# Mutating an antibody Fv against a bacterial CRM domain-containing protein

Target sequence: MPLTPKQKQTLKAQAHALHPIVLIGNNGFTDNVKKEIETGLEAHELIKIRMQQTDRESRKETFKMICDTVHAEAIQLVGKVGILYRESARKNKVKK

Starting Fv: VH: QVQLKESGPGILQPSQTLSLTCSFSGFSESIDEVLMSWIRQPSGKGLEWLAHILDEGLKRYNPSLKSRLKISKDTSNNQVFLKITSVDTADTATYYCVQFSRGYWGQGTSVTVSS VL: DIVLTQSPGSLAVSLGQRATISCRASESLELLDEYYLHWYQQKPGQPPKLLIYRASNRASGIPDRFSGSGSRTDFTLTINPVEADDVATYYCQQSTKTPYTFGAGTKLEIK

This is the structural model for those sequences.
Amino acid sequence: MPLTPKQKQTLKAQAHALHPIVLIGNNGFTDNVKKEIETGLEAHELIKIRMQQTDRESRKETFKMICDTVHAEAIQLVGKVGILYRESARKNKVKK
Amino acid sequence: QVQLKESGPGILQPSQTLSLTCSFSGFSESIDEVLMSWIRQPSGKGLEWLAHILDEGLKRYNPSLKSRLKISKDTSNNQVFLKITSVDTADTATYYCVQFSRGYWGQGTSVTVSS
Amino acid sequence: DIVLTQSPGSLAVSLGQRATISCRASESLELLDEYYLHWYQQKPGQPPKLLIYRASNRASGIPDRFSGSGSRTDFTLTINPVEADDVATYYCQQSTKTPYTFGAGTKLEIK
Repeated sequence: MPLTPKQKQTLKAQAHALHPIVLIGNNGFTDNVKKEIETGLEAHELIKIRMQQTDRESRKETFKMICDTVHAEAIQLVGKVGILYRESARKNKVKK
Repeated sequence: QVQLKESGPGILQPSQTLSLTCSFSGFSESIDEVLMSWIRQPSGKGLEWLAHILDEGLKRYNPSLKSRLKISKDTSNNQVFLKITSVDTADTATYYCVQFSRGYWGQGTSVTVSS
Repeated sequence: DIVLTQSPGSLAVSLGQRATISCRASESLELLDEYYLHWYQQKPGQPPKLLIYRASNRASGIPDRFSGSGSRTDFTLTINPVEADDVATYYCQQSTKTPYTFGAGTKLEIK
């Protein structure tokens, strides 16, 4: 189910205080970067990543590809910082 | 100054493979970070997006041409390539190499597929 | 695929008057809080020339008599005042979702 506009706005507000936890370096979107993003999403559900492209269209397409690859919702792209969300089984604590 | 220039075969026969080259220069970004696209326009008709590439890990194709398209980039020579296999007369068009975010278009190269 | 419907297909406008061209998208063009709808001008024998990007931003070197507006699915290109050099075909184009798509075009003539 896609997120509603209200759900997206809530996530944007929650993301305001976050710092990027993954930096996409000169080597681009490597397997190690993917693993870092996957780990961050499982632990926190809502994370920030930082990209290097100066061209806005290229950043947009890179961010969309990353979100598709890790099965996350693209919440916001502010400058070079992308905010993505994925519900985590760990945080949902089905144990209850 | 950004410059884009397409080159191609001009005329082909049906069933051949169309090979197009875009040579580009003058971008301030690293060539690895420049998203390049291919567009075509049949004479007197509208525009059709074909594919784009940032690098080998980021490519997208227009599904209407199915698997006939292959796009690649040679950053050492500042070139982007498009191949279209099994051409027919519907592939007759002017082909453009484009960098959308800044609105840079090549002059176009005319391709005719004649029976 | 996102379908872009331009209207009118053609129009004739007197020099010095206002021309208004509409582009309607089959789904919202919103992506990451922006609308990825762009406007181009094309004269015979030339590639398209970018006029407006992301709905309302004028491209470099484009005079301010060209303006864009709209949101979500409904977008407008306004040319005011129309000059003789504006005789061309105008296209909208979206880059919100691949495949990128174009409108069918609007021919502008001087009457």

The site is largely helical. Target residues Arg56 to Thr69 present charged side chains alongside Phe63 and Met65, flanked by a loop at Phe29 and a strand from Ala74 to Leu77. Antibody residues carry H: (heavy) or L: (light) and are numbered sequentially along each chain; unprefixed residues belong to the target.

All structures and binding outcomes here are computed predictions, not measurements. Each mutant is built on the running best, initially the starting Fv, and compared with it.

## The light-chain loops

L:p.Asp33Asn/L:p.Arg54Gln comes out behind in the prediction. In CDR-L2, glutamine replaces an arginine that lay against the like-charged Arg56, and it hydrogen-bonds to Glu57. In CDR-L1, however, asparagine gives up the salt bridge to Lys12, a loss that may outweigh the relief.

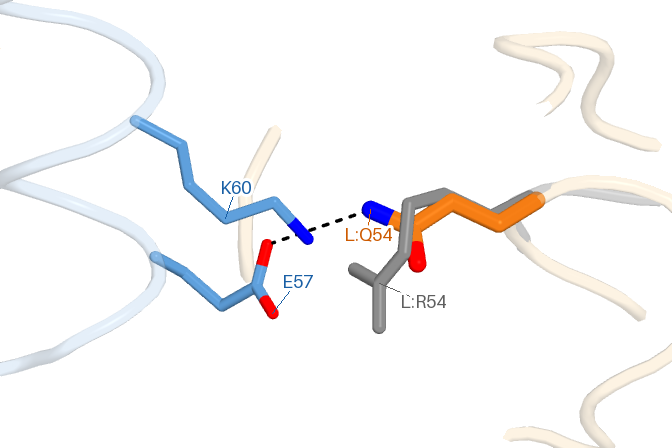
L:p.Arg54Gln near Glu57 and Lys60, with the old side chain gray, the new one orange and target residues blue. Dashes in these pictures mark polar contacts in a single prediction; the text follows the consensus of the predictions, so the two can differ.

With L:p.Leu32Tyr/L:p.Arg54Trp, the modelled interface deteriorates sharply. Tyrosine retains the leucine's contacts with Phe63, Ala74 and Leu77 but exchanges Gln76 for Lys60, while tryptophan rests against Arg56. Either ring could be too bulky; their effects cannot be separated.

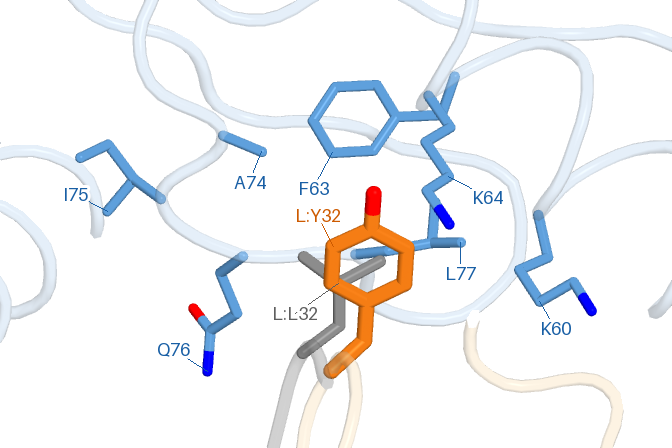
L:p.Leu32Tyr among Lys60, Phe63, Ala74, Gln76 and Leu77.

## Around CDR-H2 and CDR-H3

The predicted effect of H:p.Gly57Ala/L:p.Thr96Ile is negative. Alanine reaches Phe29, where glycine had no stable contact, but isoleucine in CDR-L3 loses the threonine's faint touch on Lys64. Elsewhere, the L:Glu34 salt bridge to Arg56 and the L:Tyr100 hydrogen bond to Glu61 disappear, perhaps costing more than the new contacts supply.

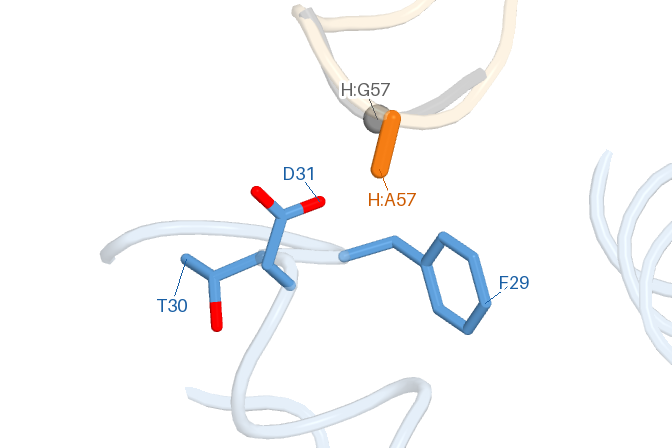
H:p.Gly57Ala beside Phe29, Thr30 and Asp31.

Predicted binding is weaker for H:p.Gly57Pro/H:p.Leu58Ile. Proline meets Phe29, Thr30 and Asp31, and isoleucine adds Phe29, Ile66 and Thr69 to the leucine's contact with Met65. Yet the pose shifts, bringing L:Arg54 near the like-charged Lys60. The added contacts do not explain the result; a stiffened loop might.

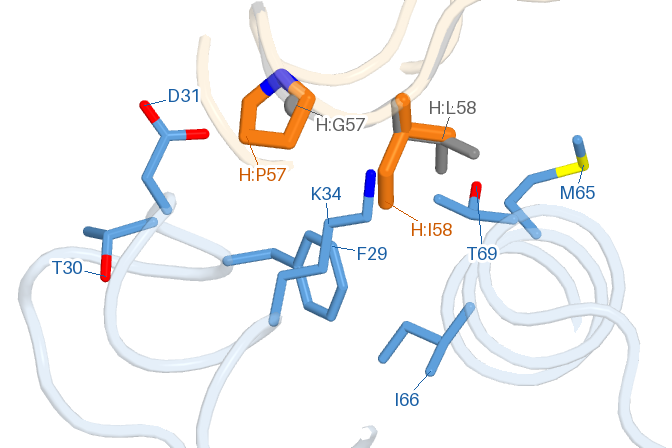
H:p.Gly57Pro/H:p.Leu58Ile with Phe29, Thr30, Asp31, Met65, Ile66 and Thr69.

H:p.Ser101Lys leaves the prediction about level. This CDR-H3 serine hydrogen-bonded to Asp55 and touched Glu57; lysine forms a salt bridge with Asp55 and a hydrogen bond to Ser58. L:Tyr100 loses its bond to Glu61, so gains and losses may cancel.

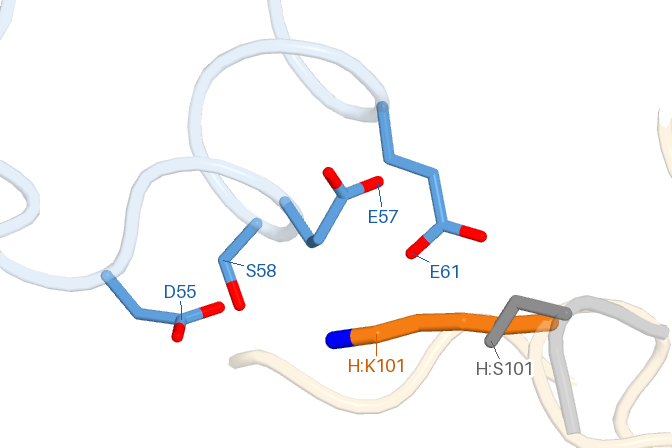
H:p.Ser101Lys near Asp55, Glu57 and Ser58.

With H:p.Gly57Val/H:p.Ser101Ala, the modelled interface improves, and this mutant becomes the running best. Valine lies against Phe29, Thr30 and Asp31, plausibly filling space that glycine left empty. Alanine gives up the bond to Asp55 but stays on Glu57, where H:Arg102 joins it. L:Tyr36 now meets Lys64, and L:Glu34 loses Arg56. Neither mutation can be credited alone.

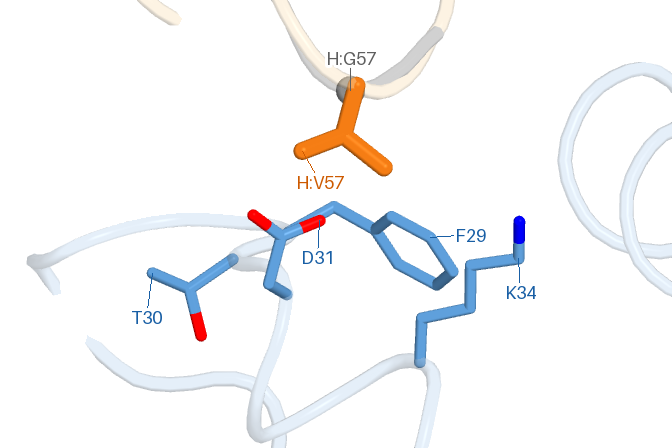
H:p.Gly57Val beside Phe29, Thr30, Asp31 and Lys34.

## Facing the central helix and the Phe29 loop

H:p.Glu29Thr/L:p.Tyr100Leu falls behind in the prediction. In CDR-H1, threonine stays against Asp55 without the glutamate's charge conflict, but loses the hydrogen bond to Ser58. In CDR-L3, leucine cannot reproduce the tyrosine's bond to Glu61. Either loss could matter.

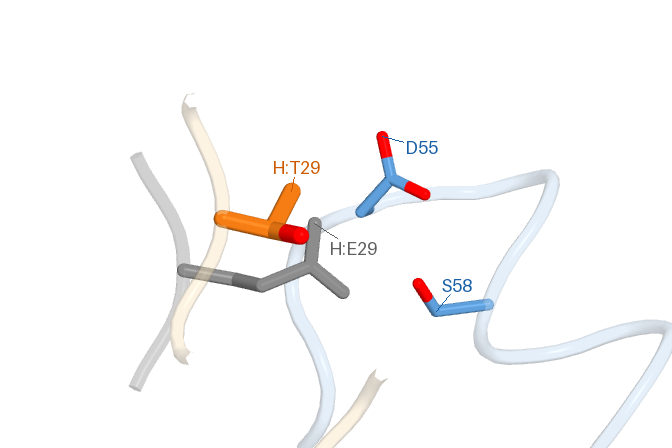
H:p.Glu29Thr near Asp55 and Ser58.

H:p.Val57Asn has a negative predicted effect. Asparagine touches Phe29 and hydrogen-bonds to its backbone, but abandons the valine's contacts with Thr30 and Asp31. Covering this loop with a branched, nonpolar side chain appears to be worth more than the polar bond.

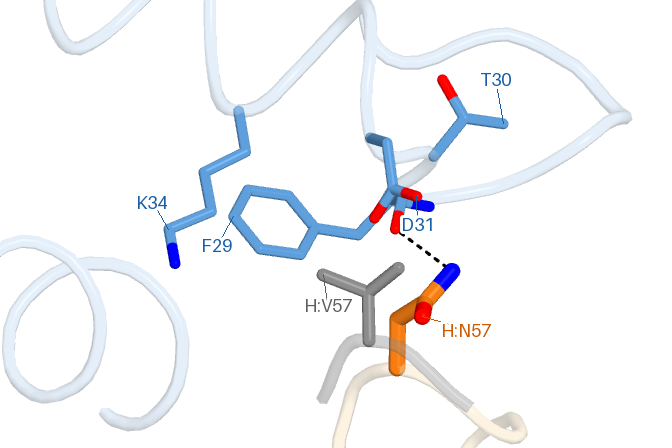
H:p.Val57Asn beside Phe29, Thr30 and Asp31.

L:p.Tyr100Ile gives weaker predicted binding. Like leucine, isoleucine loses the bond to Glu61 and finds no lasting contact. Made alone, this mutation suggests that a shorter aliphatic side chain cannot substitute for the tyrosine's ring and hydroxyl.

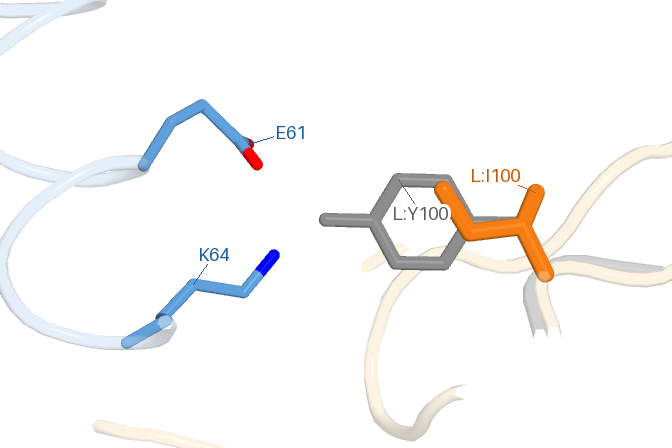
L:p.Tyr100Ile near Glu61 and Lys64.

L:p.Tyr36Lys/L:p.Tyr100Arg comes out far behind in the prediction. The CDR-L1 tyrosine lay against Lys64, whereas lysine puts a positive charge near Lys60. Arginine only grazes Glu61, despite their opposite charges. Heavy-chain contacts with Glu57, Ser58 and Asp68 also go, suggesting that the disturbance spreads across the interface.

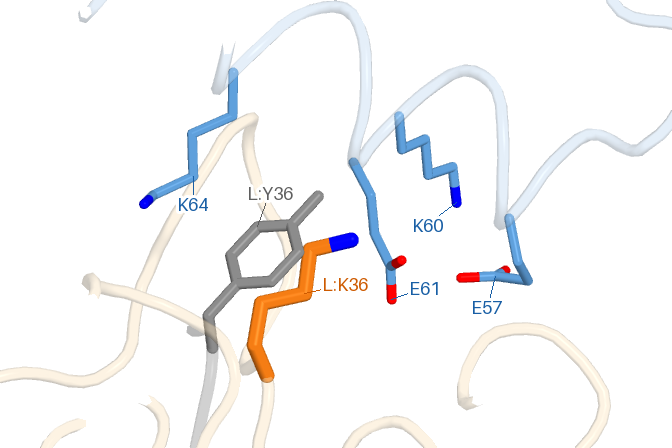
L:p.Tyr36Lys among Glu57, Lys60, Glu61 and Lys64.

For H:p.Leu35Ile/L:p.Leu31Met, the predicted effect is positive, and both mutations enter the running best. Isoleucine in CDR-H1 keeps Glu61 and Met65 and adds Thr62; methionine in CDR-L1 rests on Lys64 as leucine did. L:Leu32 also gains Leu77, and L:Thr98 bonds to Asp68. A closer fit along the helix is plausible, though each mutation's share is unknown.

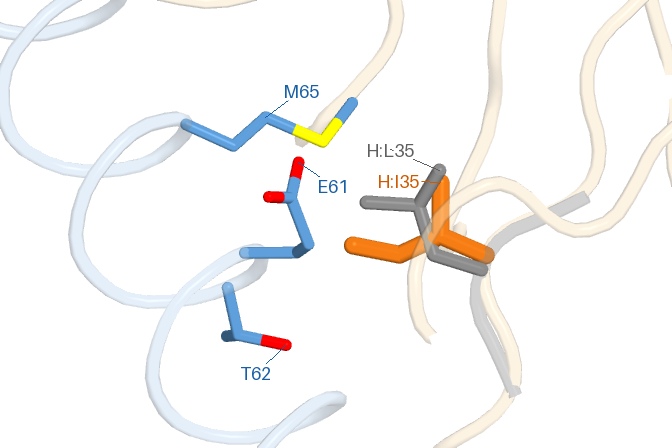
H:p.Leu35Ile against Glu61, Thr62 and Met65.

## The acidic patch and the flanks of the site

H:p.Arg102Lys makes little difference to predicted binding, so arginine stays. Both residues form a salt bridge with Asp55 and lie against Glu57, suggesting that either long, positive side chain suits this patch.

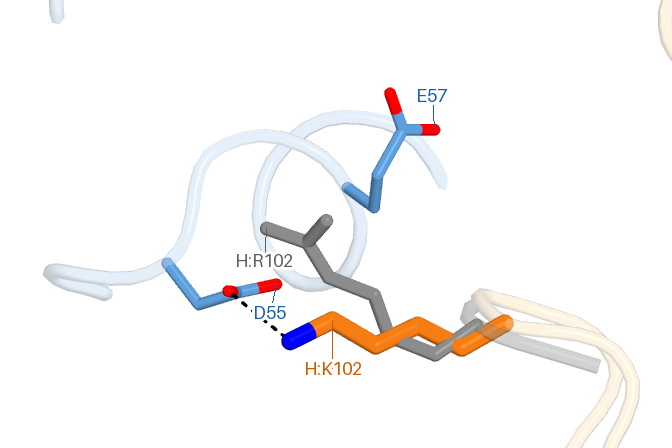
H:p.Arg102Lys near Asp55 and Glu57.

The modelled interface deteriorates with H:p.Arg102Leu/L:p.Leu32Pro. The new leucine loses both acidic partners. Proline touches Ile75 and Gln76 but leaves Phe63, Ala74 and Leu77. The missing charge or a constrained CDR-L1 backbone could be responsible.

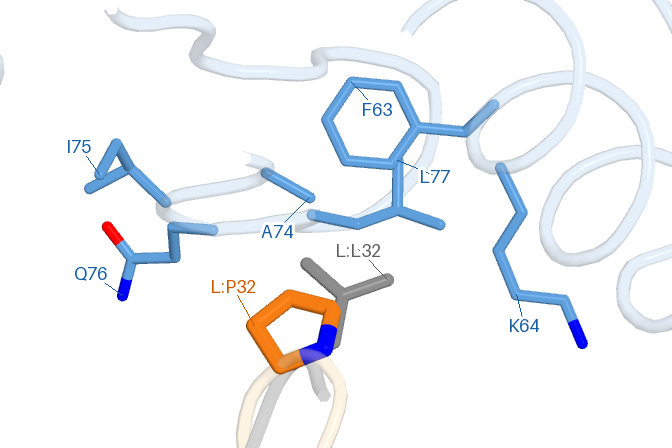
L:p.Leu32Pro near Phe63, Ala74, Ile75, Gln76 and Leu77.

H:p.Asp55Asn strengthens predicted binding and joins the running best. The CDR-H2 aspartate only brushed Phe29, while asparagine hydrogen-bonds to its backbone. A neutral amide, able to donate as well as accept, probably suits this loop better. Meanwhile, H:Glu33 trades a hydrogen bond with Thr54 for one with Gln53.

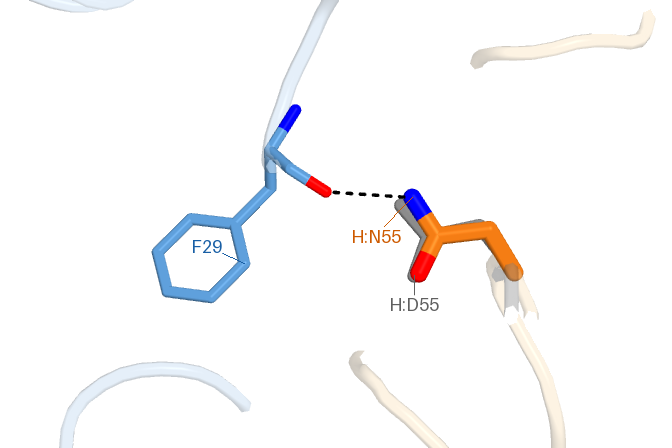
H:p.Asp55Asn beside Phe29.

The predicted effect of L:p.Leu32Ser is roughly neutral, and leucine is retained. Serine keeps Gln76 but leaves Phe63, Ala74 and Leu77. Its neighbours may compensate: L:Met31 reaches Ala74, and L:Asp33 hydrogen-bonds to Gln76. The leucine's hydrophobic contacts thus seem replaceable.

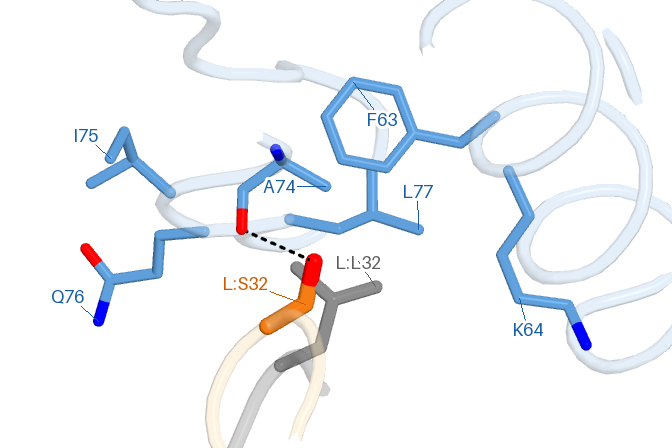
L:p.Leu32Ser near Phe63, Ala74, Gln76 and Leu77.

H:p.Leu58Gly comes out about even in the prediction and is not carried forward. Leucine covered Phe29, Met65, Ile66 and Thr69, a patch that glycine scarcely reaches. H:Leu54 gains Phe29, but H:Ile35 loses Thr62 and L:Tyr100 its bond to Glu61. The contacts do not readily explain this tolerance.

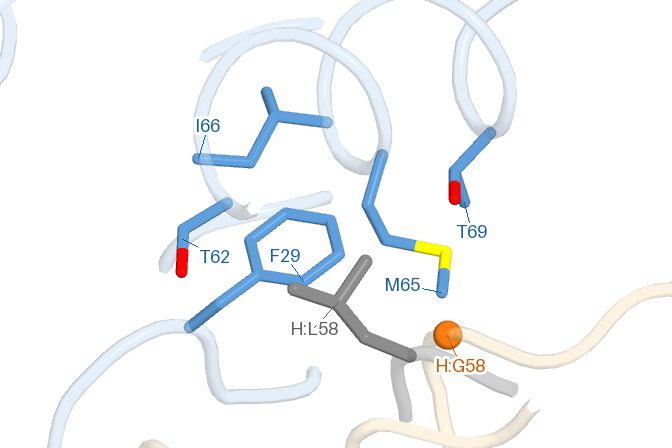
H:p.Leu58Gly near Phe29, Met65, Ile66 and Thr69.

With L:p.Tyr36Arg, predicted binding is weaker. Arginine gains a salt bridge to Glu61 but places its charge beside Lys64, against which tyrosine rested. L:Ser95 loses its hydrogen bond to Lys64, and the H:Arg60 salt bridge and L:Thr98 hydrogen bond to Asp68 vanish. As with lysine here, repulsion from the target's lysines is a likely cause.

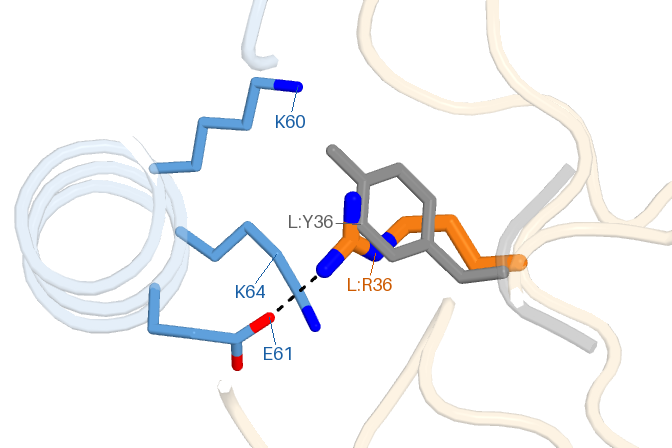
L:p.Tyr36Arg among Lys60, Glu61 and Lys64.

## What the target asks of a binder

The best design overall carries H:p.Leu35Ile/H:p.Asp55Asn/H:p.Gly57Val/H:p.Ser101Ala/L:p.Leu31Met. It comes out far ahead of the starting Fv in the prediction, with a confidently modelled interface.

Final Fv: VH: QVQLKESGPGILQPSQTLSLTCSFSGFSESIDEVIMSWIRQPSGKGLEWLAHILNEVLKRYNPSLKSRLKISKDTSNNQVFLKITSVDTADTATYYCVQFARGYWGQGTSVTVSS VL: DIVLTQSPGSLAVSLGQRATISCRASESLEMLDEYYLHWYQQKPGQPPKLLIYRASNRASGIPDRFSGSGSRTDFTLTINPVEADDVATYYCQQSTKTPYTFGAGTKLEIK

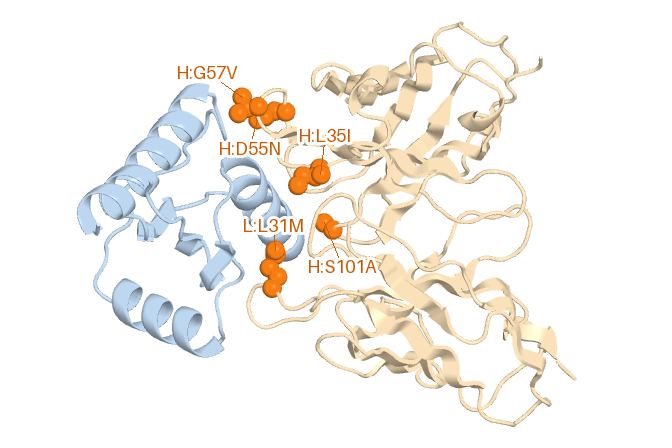
The final complex, with the target pale blue, the binder pale orange and side chains that differ from the start as orange spheres.

At the Phe29 loop, the predictions favor a neutral hydrogen-bonding amide, H:Asn55, near a compact nonpolar side chain, H:Val57. Along the helix, they favor H:Ile35 against Glu61, Thr62 and Met65 together with L:Met31 against Lys64, and tyrosines at L:36 and L:100. The acidic Asp55 and Glu57 accept arginine or lysine at H:102, with a small alanine alongside at H:101.

Salt bridges from L:Asp33 to Lys12, L:Glu34 to Lys60 and H:Arg60 to Asp68 complete the modelled interface, though none is tested alone. L:Leu32 and H:Leu58 touch broad patches, yet each can shrink with little predicted cost.

The predictions disfavor positive charge at L:36, replacing L:Tyr100 with an aliphatic residue, and asparagine at H:57. Prolines at H:57 or L:32 and bulky rings at L:32 and L:54 also warrant caution, although they appear only in double mutants. A new salt bridge or hydrogen bond is no guarantee of a predicted gain when existing contacts are lost to make it.